# Mutating a nanobody against a Massilia tetratricopeptide repeat protein

The target is a tetratricopeptide repeat protein from Massilia, possibly a single domain of it.

Target sequence: MALILDRQLDEAIFLECDAGATESDAGNFELAEKHYLKSWDMFPEPKFGWNSSQVRLYAISDFYLGWKKLEKALEWAMLVFKTELLEGDGTPQLKVGIIQFEMGNLDAAYAGFRDAFTISGKRTFQGFDKKYLNFYLAKAKEVK

Starting nanobody, numbered sequentially along the chain: EVQLVESGGGLVQAGGSLRLSCVASGIPLRHHEMAWYRQPPGNERDWVATIRRRRIKYADSVKGRFTVSRDNAKNTLYLQMNSLEPEDTATYYCWDYNNRIWGQGTLVTVSS

The two are predicted to dock like this:
């Protein structure tokens, strides 16, 4: 059960992330990065135990993915596994699979997609580019 | 205790409209990443739409017909559903990504 972050601090962290998103939209990726990293530094210990910890990690990973800094995107996506993971939610595995796919690491991508599909089915893939589910289904058919 | 409660479901004829509400208690929803899902009878829960601070994304099946909005003063997330089709018949749930909780759902039935 995740802890509830102090309301004023949660707002301050949100505003820092929002500043990062604004700079990223403007193409100012290095400045955006400073804002995103500061937003994570603002979390009190235990950093990974708060109700908003997971969404902030995803936001930072997504920022790096959009900037095409794939190794950093993967590092931050992997940090999600330090948070309290919800049973039946394959999103953490899907996010790793997506980044691995974009890196060209197709065996690792398949493993992540398989785990995500096993945990919460095709629903996990909804809202993302269809190529990821299509890739998984095609490869799963070959292996069987 | 943090809770999400959906309302506004009911029976409507095809072509009609409904507005669903998801009211949170125990926490403010301001700035939360939220989603709407639906579960057709006898099927798995399907994604409908996600609202993140700067973006709203919709499933292809509902684009142009459904609109997500929120009212922070009322701590409420909305789903405006227009041009309803029998295929939209489902129990609709709101989801809070920050707290990782579901609402209890509200049933929408669209008759032909």
């Amino acid at each position: 059960m995740a802890l509830i972050l102090d309301r004023q601090l949660d707002e301050a962290i949100f505003l820092e992330c929002d500043a990062g998103a604004t700079e990223s939209d403007a193409g100012n990726f290095e400045l955006a990065e400073k804002h995103y990293l500061k937003s994570w530094d603002m979390f009190p210990e235990p950093k990974f135990g708060w109700n908003s910890s997971q969404v902030r990690l995803y936001a930072i990973s997504d920022f790096y993915l959009g900037w095409k800094k794939l190794e950093k995107a993967l590092e931050w996506a992997m940090l999600v596994f330090k948070t309290e993971l919800l049973e039946g939610d394959g999103t953490p595995q899907l996010k790793v699979g997506i980044i691995q796919f974009e890196m060209g690491n197709l065996d690792a991508a398949y493993a992540g997609f398989r785990d995500a599909f096993t945990i919460s089915g095709k629903r996990t893939f909804q809202g993302f580019d269809k190529k990821y589910l299509n890739f998984y289904l095609a490869k799963a058919k070959e292996v069987k | 205790e943090v809770q999400l409660v959906e309302s506004g479901g009911g029976l409507v004829q095809a072509g009609g409209s409904l507005r669903l509400s998801c009211v949170a208690s125990g926490i403010p929803l301001r700035h939360h990443e939220m989603a709407w899902y639906r579960q057709p009878p006898g099927n798995e829960r399907d994604w409908v739409a996600t609202i993140r601070r700067r973006r709203i994304k919709y499933a292809d099946s509902v684009k142009g017909r459904f609109t997500v909005s929120r009212d922070n003063a009322k701590n409420t997330l909305y789903l405006q559903m227009n041009s309803l089709e029998p295929e939209d018949t489902a129990t609709y749930y709101c989801w809070d990504y920050n707290n990782r909780i579901w609402g209890q759902g509200t049933l929408v039935t669209v008759s032909s």

All structures and binding changes here are computed predictions, not measurements.

## 1. What does R52T do in CDR2?

Prediction: R52T is deleterious. Neither arginine nor threonine keeps a steady hold on the target from this position, so the contacts do not explain the decline.

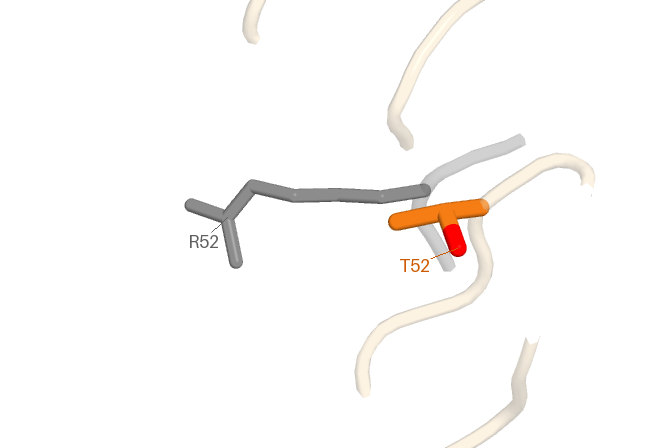
R52T has no target residue near enough to draw; close-ups show old side chains in gray, new ones in orange and target residues in blue. Here and below, any dashes link polar atoms that lie close in one sampled model; the text counts only contacts that most of the models share.

## 2. How does R55K compare in the same loop?

Prediction: R55K is neutral. The positive charge is preserved, and neither side chain makes a lasting target contact. The starting design remains the running best.

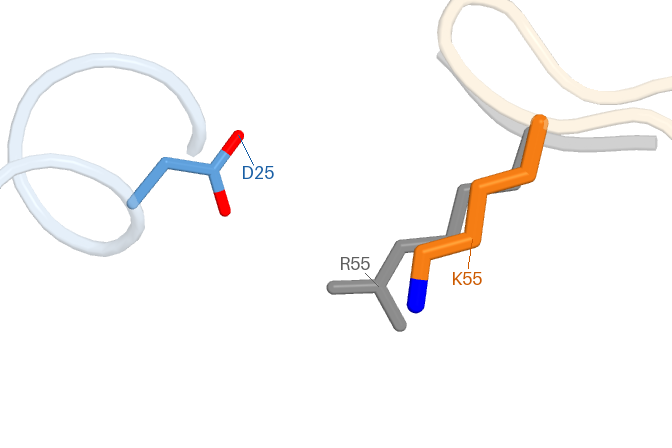
R55K, with target D25.

## 3. What happens with R53K?

Prediction: R53K is strongly deleterious. In CDR2, R53 lies against the target's helical residues F14 and D18 and forms a salt bridge with D18. Lysine retains only the packing against D18. Charge alone seems insufficient here: arginine's flat guanidinium group probably suits both the aromatic ring and the carboxylate.

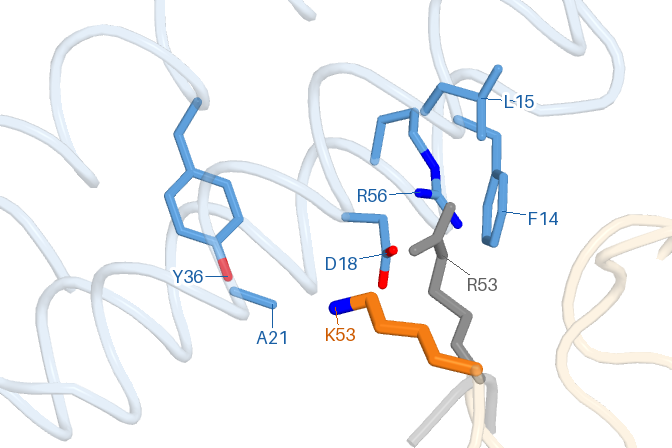
R53K, with target F14, D18 and their neighbors.

## 4. What is the effect of P28T in CDR1?

Prediction: P28T is neutral. Threonine rests against target R7, as proline does. Elsewhere, binder R55 gains a salt bridge to target D25 while binder Y37 loses its packing on target R123. The mutation is not kept.

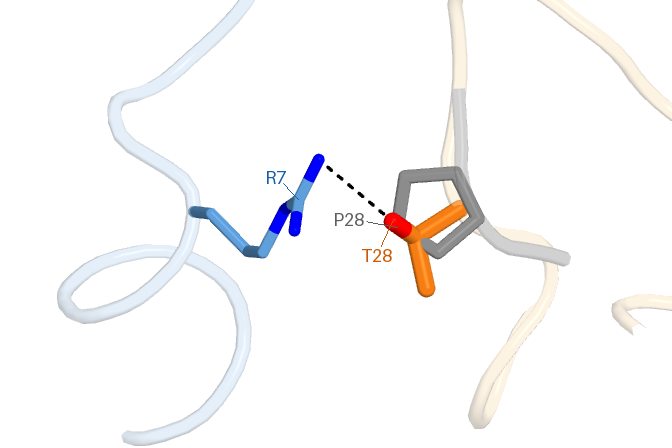
P28T, with target R7.

## 5. How does E33I fare?

Prediction: E33I is inferior by the score. This CDR1 glutamate packs against target V55, which isoleucine only grazes despite being hydrophobic. In CDR2, R53 loses its packing on target D18, and R54 loses its salt bridge to D18 and hydrogen bond to target T22. The effect appears to spread between loops.

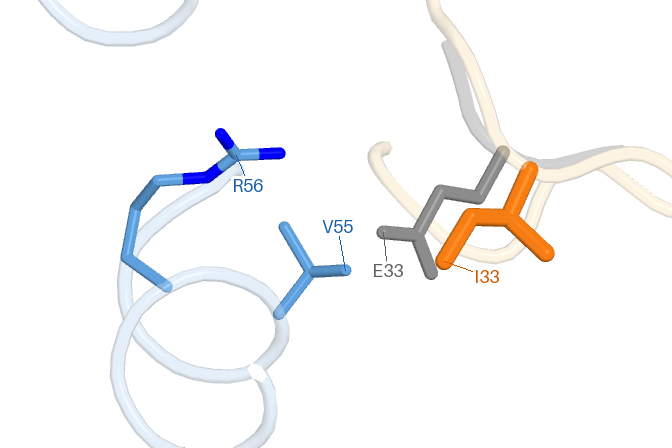
E33I, with target V55 and R56.

## 6. What does N98Y change in CDR3?

Prediction: N98Y is neutral. Tyrosine keeps asparagine's contact with target V55, adds packing on S52 and hydrogen-bonds to R56. Binder R100 also settles against target Q54. The extra contacts bring no predicted advantage, and N98 stays.

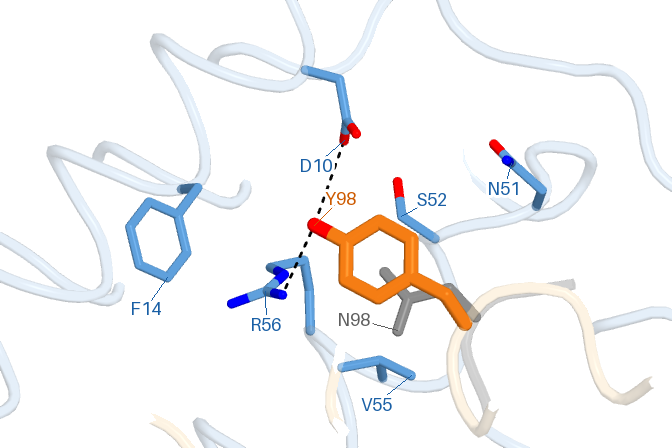
N98Y, with target S52, V55, R56 and their neighbors.

## 7. What follows from R54Y?

Prediction: R54Y is deleterious. From CDR2, R54 forms a salt bridge with target D18 and hydrogen-bonds to the D18 backbone and to T22. Tyrosine merely brushes D18, suggesting that an uncharged ring is a poor substitute on this acidic, polar patch.

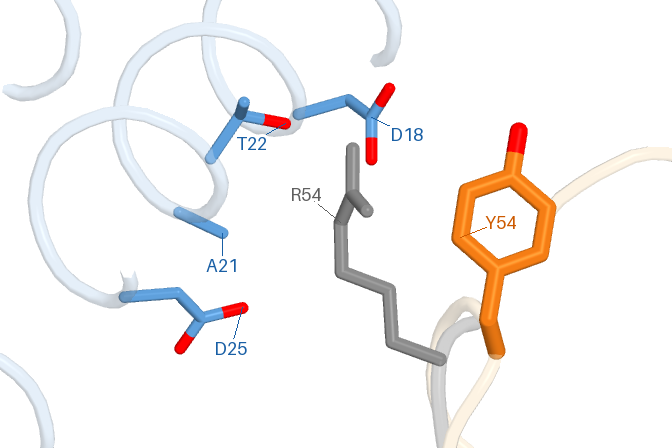
R54Y, with target D18, A21, T22 and D25.

## 8. What does reversing a charge with R100E do?

Prediction: R100E is far inferior by the score. In CDR3, R100 donates a hydrogen bond to the backbone of E84 in a target loop. Glutamate cannot donate that bond and may be repelled by nearby acidic residues. The mutant cannot be placed on the target with confidence, so its contacts are unknown.

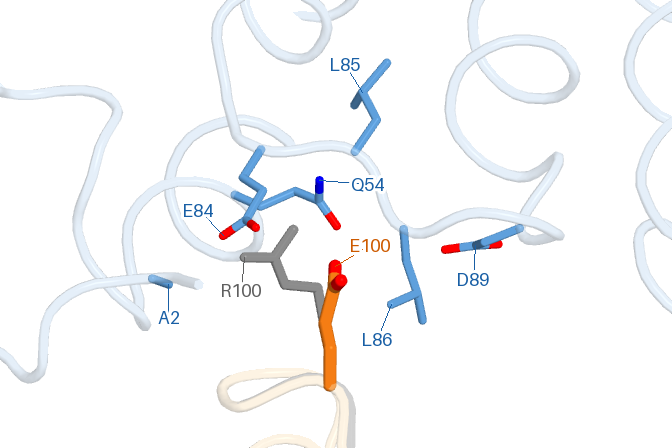
R100E laid onto the earlier design's pose, with target E84, L86, D89 and their neighbors.

## 9. How does R54W perform?

Prediction: R54W is inferior by the score. Tryptophan packs against target D18 but, like tyrosine, gives up arginine's salt bridge and hydrogen bonds, the likely cost in both mutants. Binder H31 gains contact with target E11, while binder Y37 loses target R123.

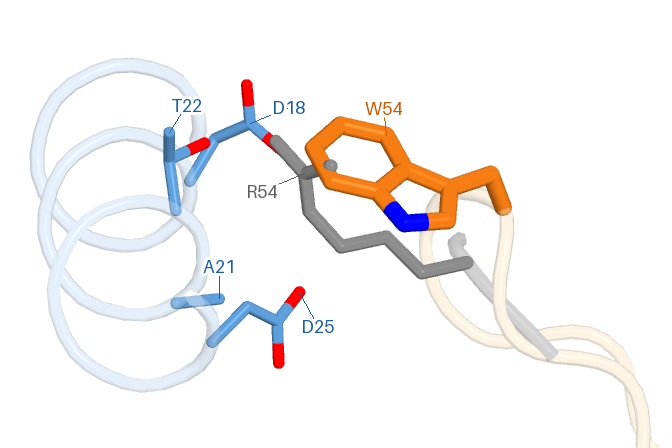
R54W, with target D18, A21, T22 and D25.

## 10. What is the effect of H31R in CDR1?

Prediction: H31R is deleterious. Histidine packs against target F14. Arginine keeps that contact, reaches L15 and forms a salt bridge with E11, although binder Y37 slips off target R123. The local contacts look richer, so they offer no clear reason for the result.

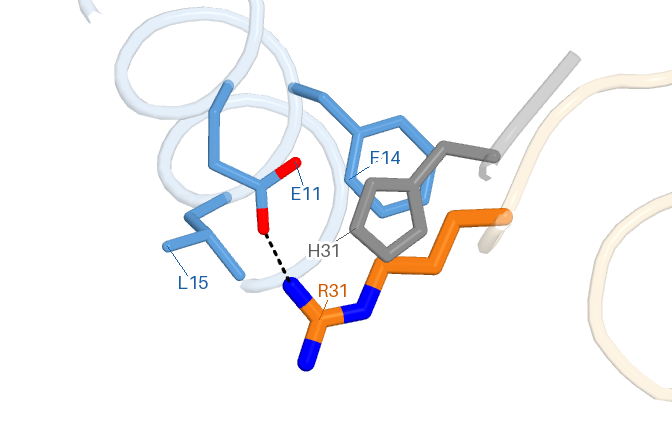
H31R, with target E11, F14 and L15.

## 11. What happens with R55Y?

Prediction: R55Y is deleterious. Neither residue at this CDR2 position engages the target steadily, but binder R53 loses its salt bridge to target D18. Since lysine is tolerated, a flexible, positive side chain may help indirectly.

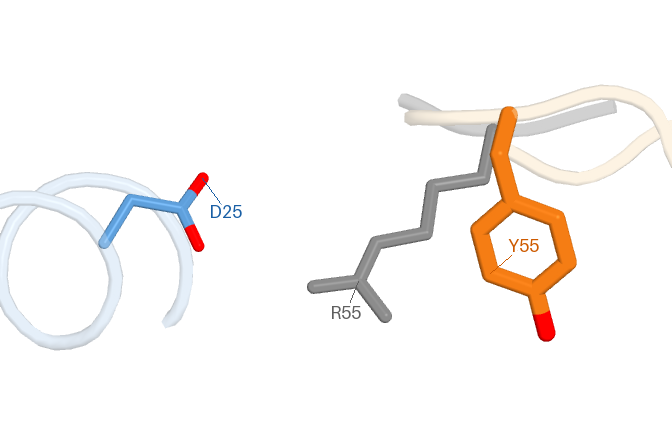
R55Y, with target D25.

## 12. How does Y97I compare in CDR3?

Prediction: Y97I is inferior by the score. Tyrosine only skims target V55, and isoleucine has no stable contact. Binder Y37 also loses target R123. These small changes explain little, though the ring may support the shape of CDR3.

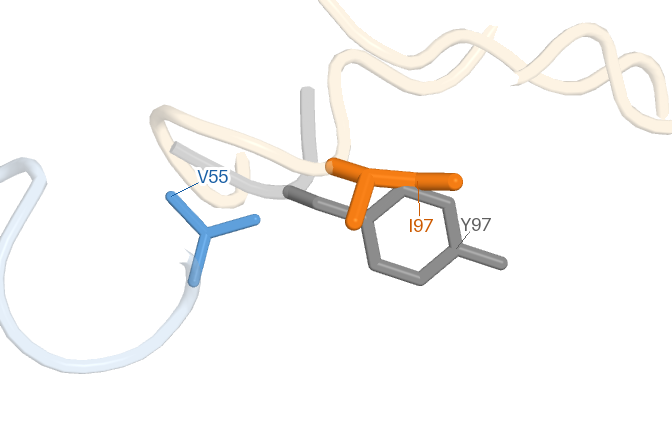
Y97I, with target V55.

## 13. What does H31F do?

Prediction: H31F is far superior by the score and becomes the running best. Where histidine packs on target F14, phenylalanine covers both F14 and E11. Given the arginine result, this helical surface probably prefers a nonpolar ring to a charged group.

Other contacts shift too. Binder H32 hydrogen-bonds to target D10, and framework E44 packs and forms a salt bridge with target R123. Binder P28 and Y37 lose their packing on R7 and R123, respectively. Y37 thus loses its contact in both better and worse mutants, making it a poor guide.

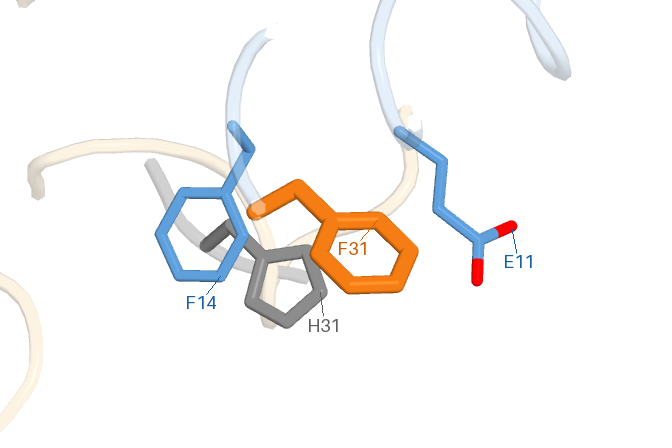
H31F, with target E11 and F14.

## 14. What does P28R do on the H31F background?

Prediction: P28R is beneficial, and P28R/H31F is the new running best. Proline now sits only loosely by target R7 and D10, whereas arginine forms a salt bridge with E11. Binder F31 also extends its packing to target L15. These gains apparently outweigh the lost hydrogen bonds from binder H32 to target D10 and from binder N98 to target S52.

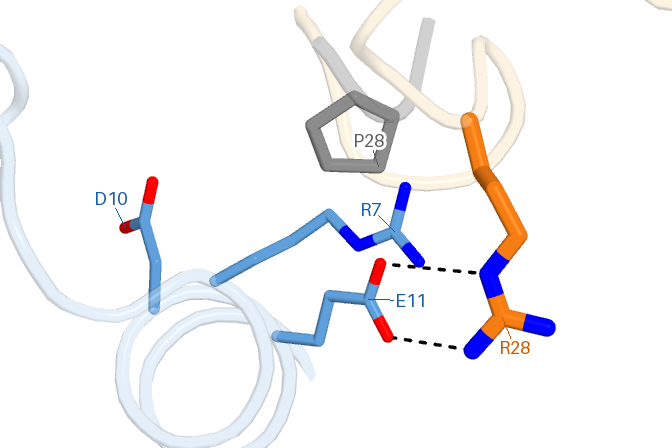
P28R, with target R7, D10 and E11.

## 15. How does R100V fare?

Prediction: R100V is strongly deleterious. In the running best, R100 both hydrogen-bonds to the target's E84 backbone and packs against L86. Valine keeps only the L86 contact. Like glutamate, it lacks a side-chain donor and a positive charge, which may account for the drop.

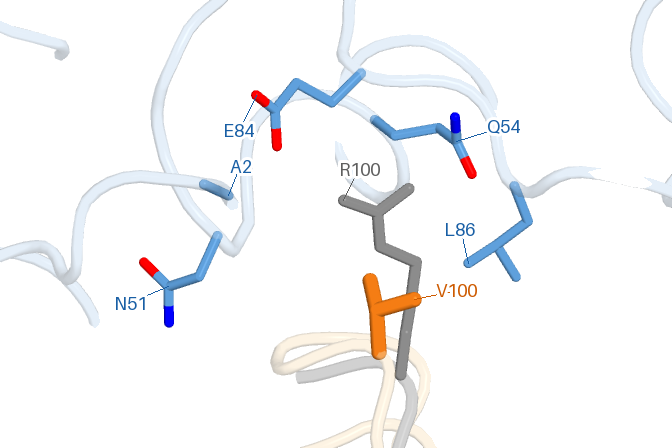
R100V, with target E84, L86 and their neighbors.

## 16. What changes with N98Q?

Prediction: N98Q is neutral. Asparagine now makes only glancing contact with target N51, S52, V55 and R56, while the longer glutamine packs on S52. As with tyrosine, closer contact makes no difference, and the mutation is not kept.

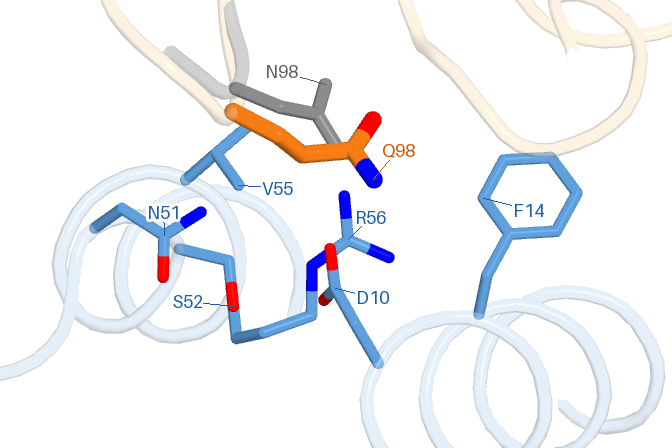
N98Q, with target N51, S52, V55, R56 and their neighbors.

## 17. What does R55K do on the P28R/H31F background?

Prediction: R55K is level with the running best by the score. R55 now forms a salt bridge with target D25, and lysine does the same, although binder E33 loses its salt bridge to target R56. Either positive residue seems to serve, and R55 stays.

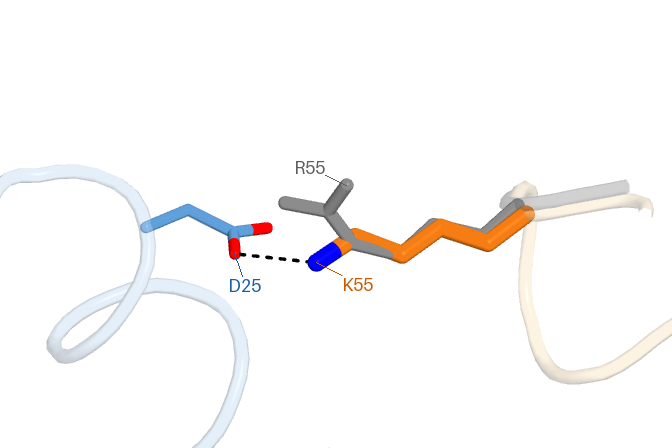
R55K on the P28R/H31F background, with target D25.

## 18. What is the effect of R100Y?

Prediction: R100Y is inferior by the score. Tyrosine packs against target L86 but does not reproduce the hydrogen bond to the E84 backbone. Every replacement tried here fares worse, suggesting that arginine's reach, charge and hydrogen bonding matter beyond simple packing.

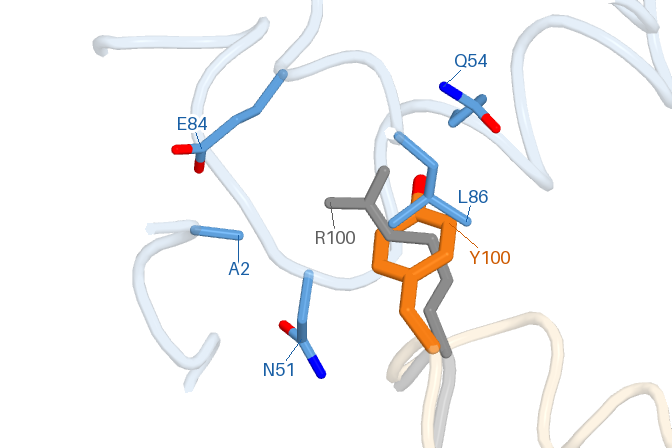
R100Y, with target E84, L86 and their neighbors.

## The final design

The overall best is P28R/H31F, which is far superior to the start by the score and has a confidently predicted interface.

Final sequence: EVQLVESGGGLVQAGGSLRLSCVASGIRLRFHEMAWYRQPPGNERDWVATIRRRRIKYADSVKGRFTVSRDNAKNTLYLQMNSLEPEDTATYYCWDYNNRIWGQGTLVTVSS

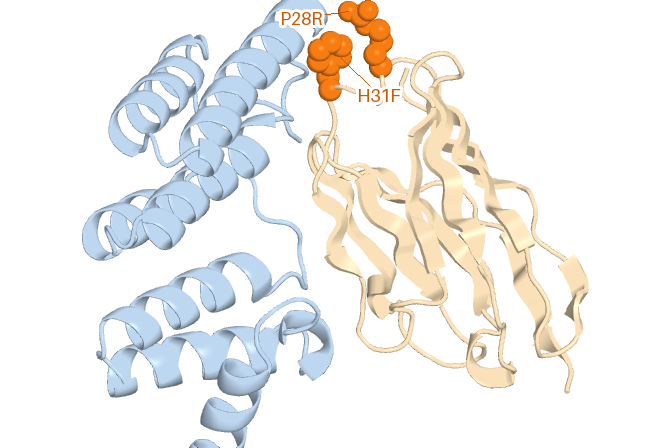
The final complex, with the target in pale blue, the binder in pale orange and the mutated side chains R28 and F31 as orange spheres.

## What does this target want from a binder?

Along the target's helix from E11 to D25, the predictions favor a nonpolar ring accompanied by positive charges. Binder F31 covers E11, F14 and L15, while R28 pairs with E11. Position 53 favors arginine, which packs on F14, D18 and A21 and forms salt bridges with D18 and D25. Position 55 accepts arginine or lysine near D25. Arginine also beats aromatic residues at 54 in the starting design, though it is not among the final design's steady contacts.

Elsewhere, the predictions favor R100 at the target's E84–L86 loop and E33 beside target V55 and R56. Position 98 tolerates asparagine, glutamine or tyrosine.

The rest of the modelled interface is untested by mutation. Binder W95 packs on L86, N99 hydrogen-bonds to N51, and K57 to the G127 backbone. In the framework, E44 and D46 pair with target R123, D60 pairs with K130, and W47 lies against Q126 and G127.

The predictions argue most strongly against lysine at 53 and glutamate or valine at 100. They also disfavor arginine at 31, isoleucine at 33, tyrosine at 55 or 100, and the R52T and Y97I mutations, even though those last positions make little or no target contact. Extra contacts alone do not guarantee better predicted binding.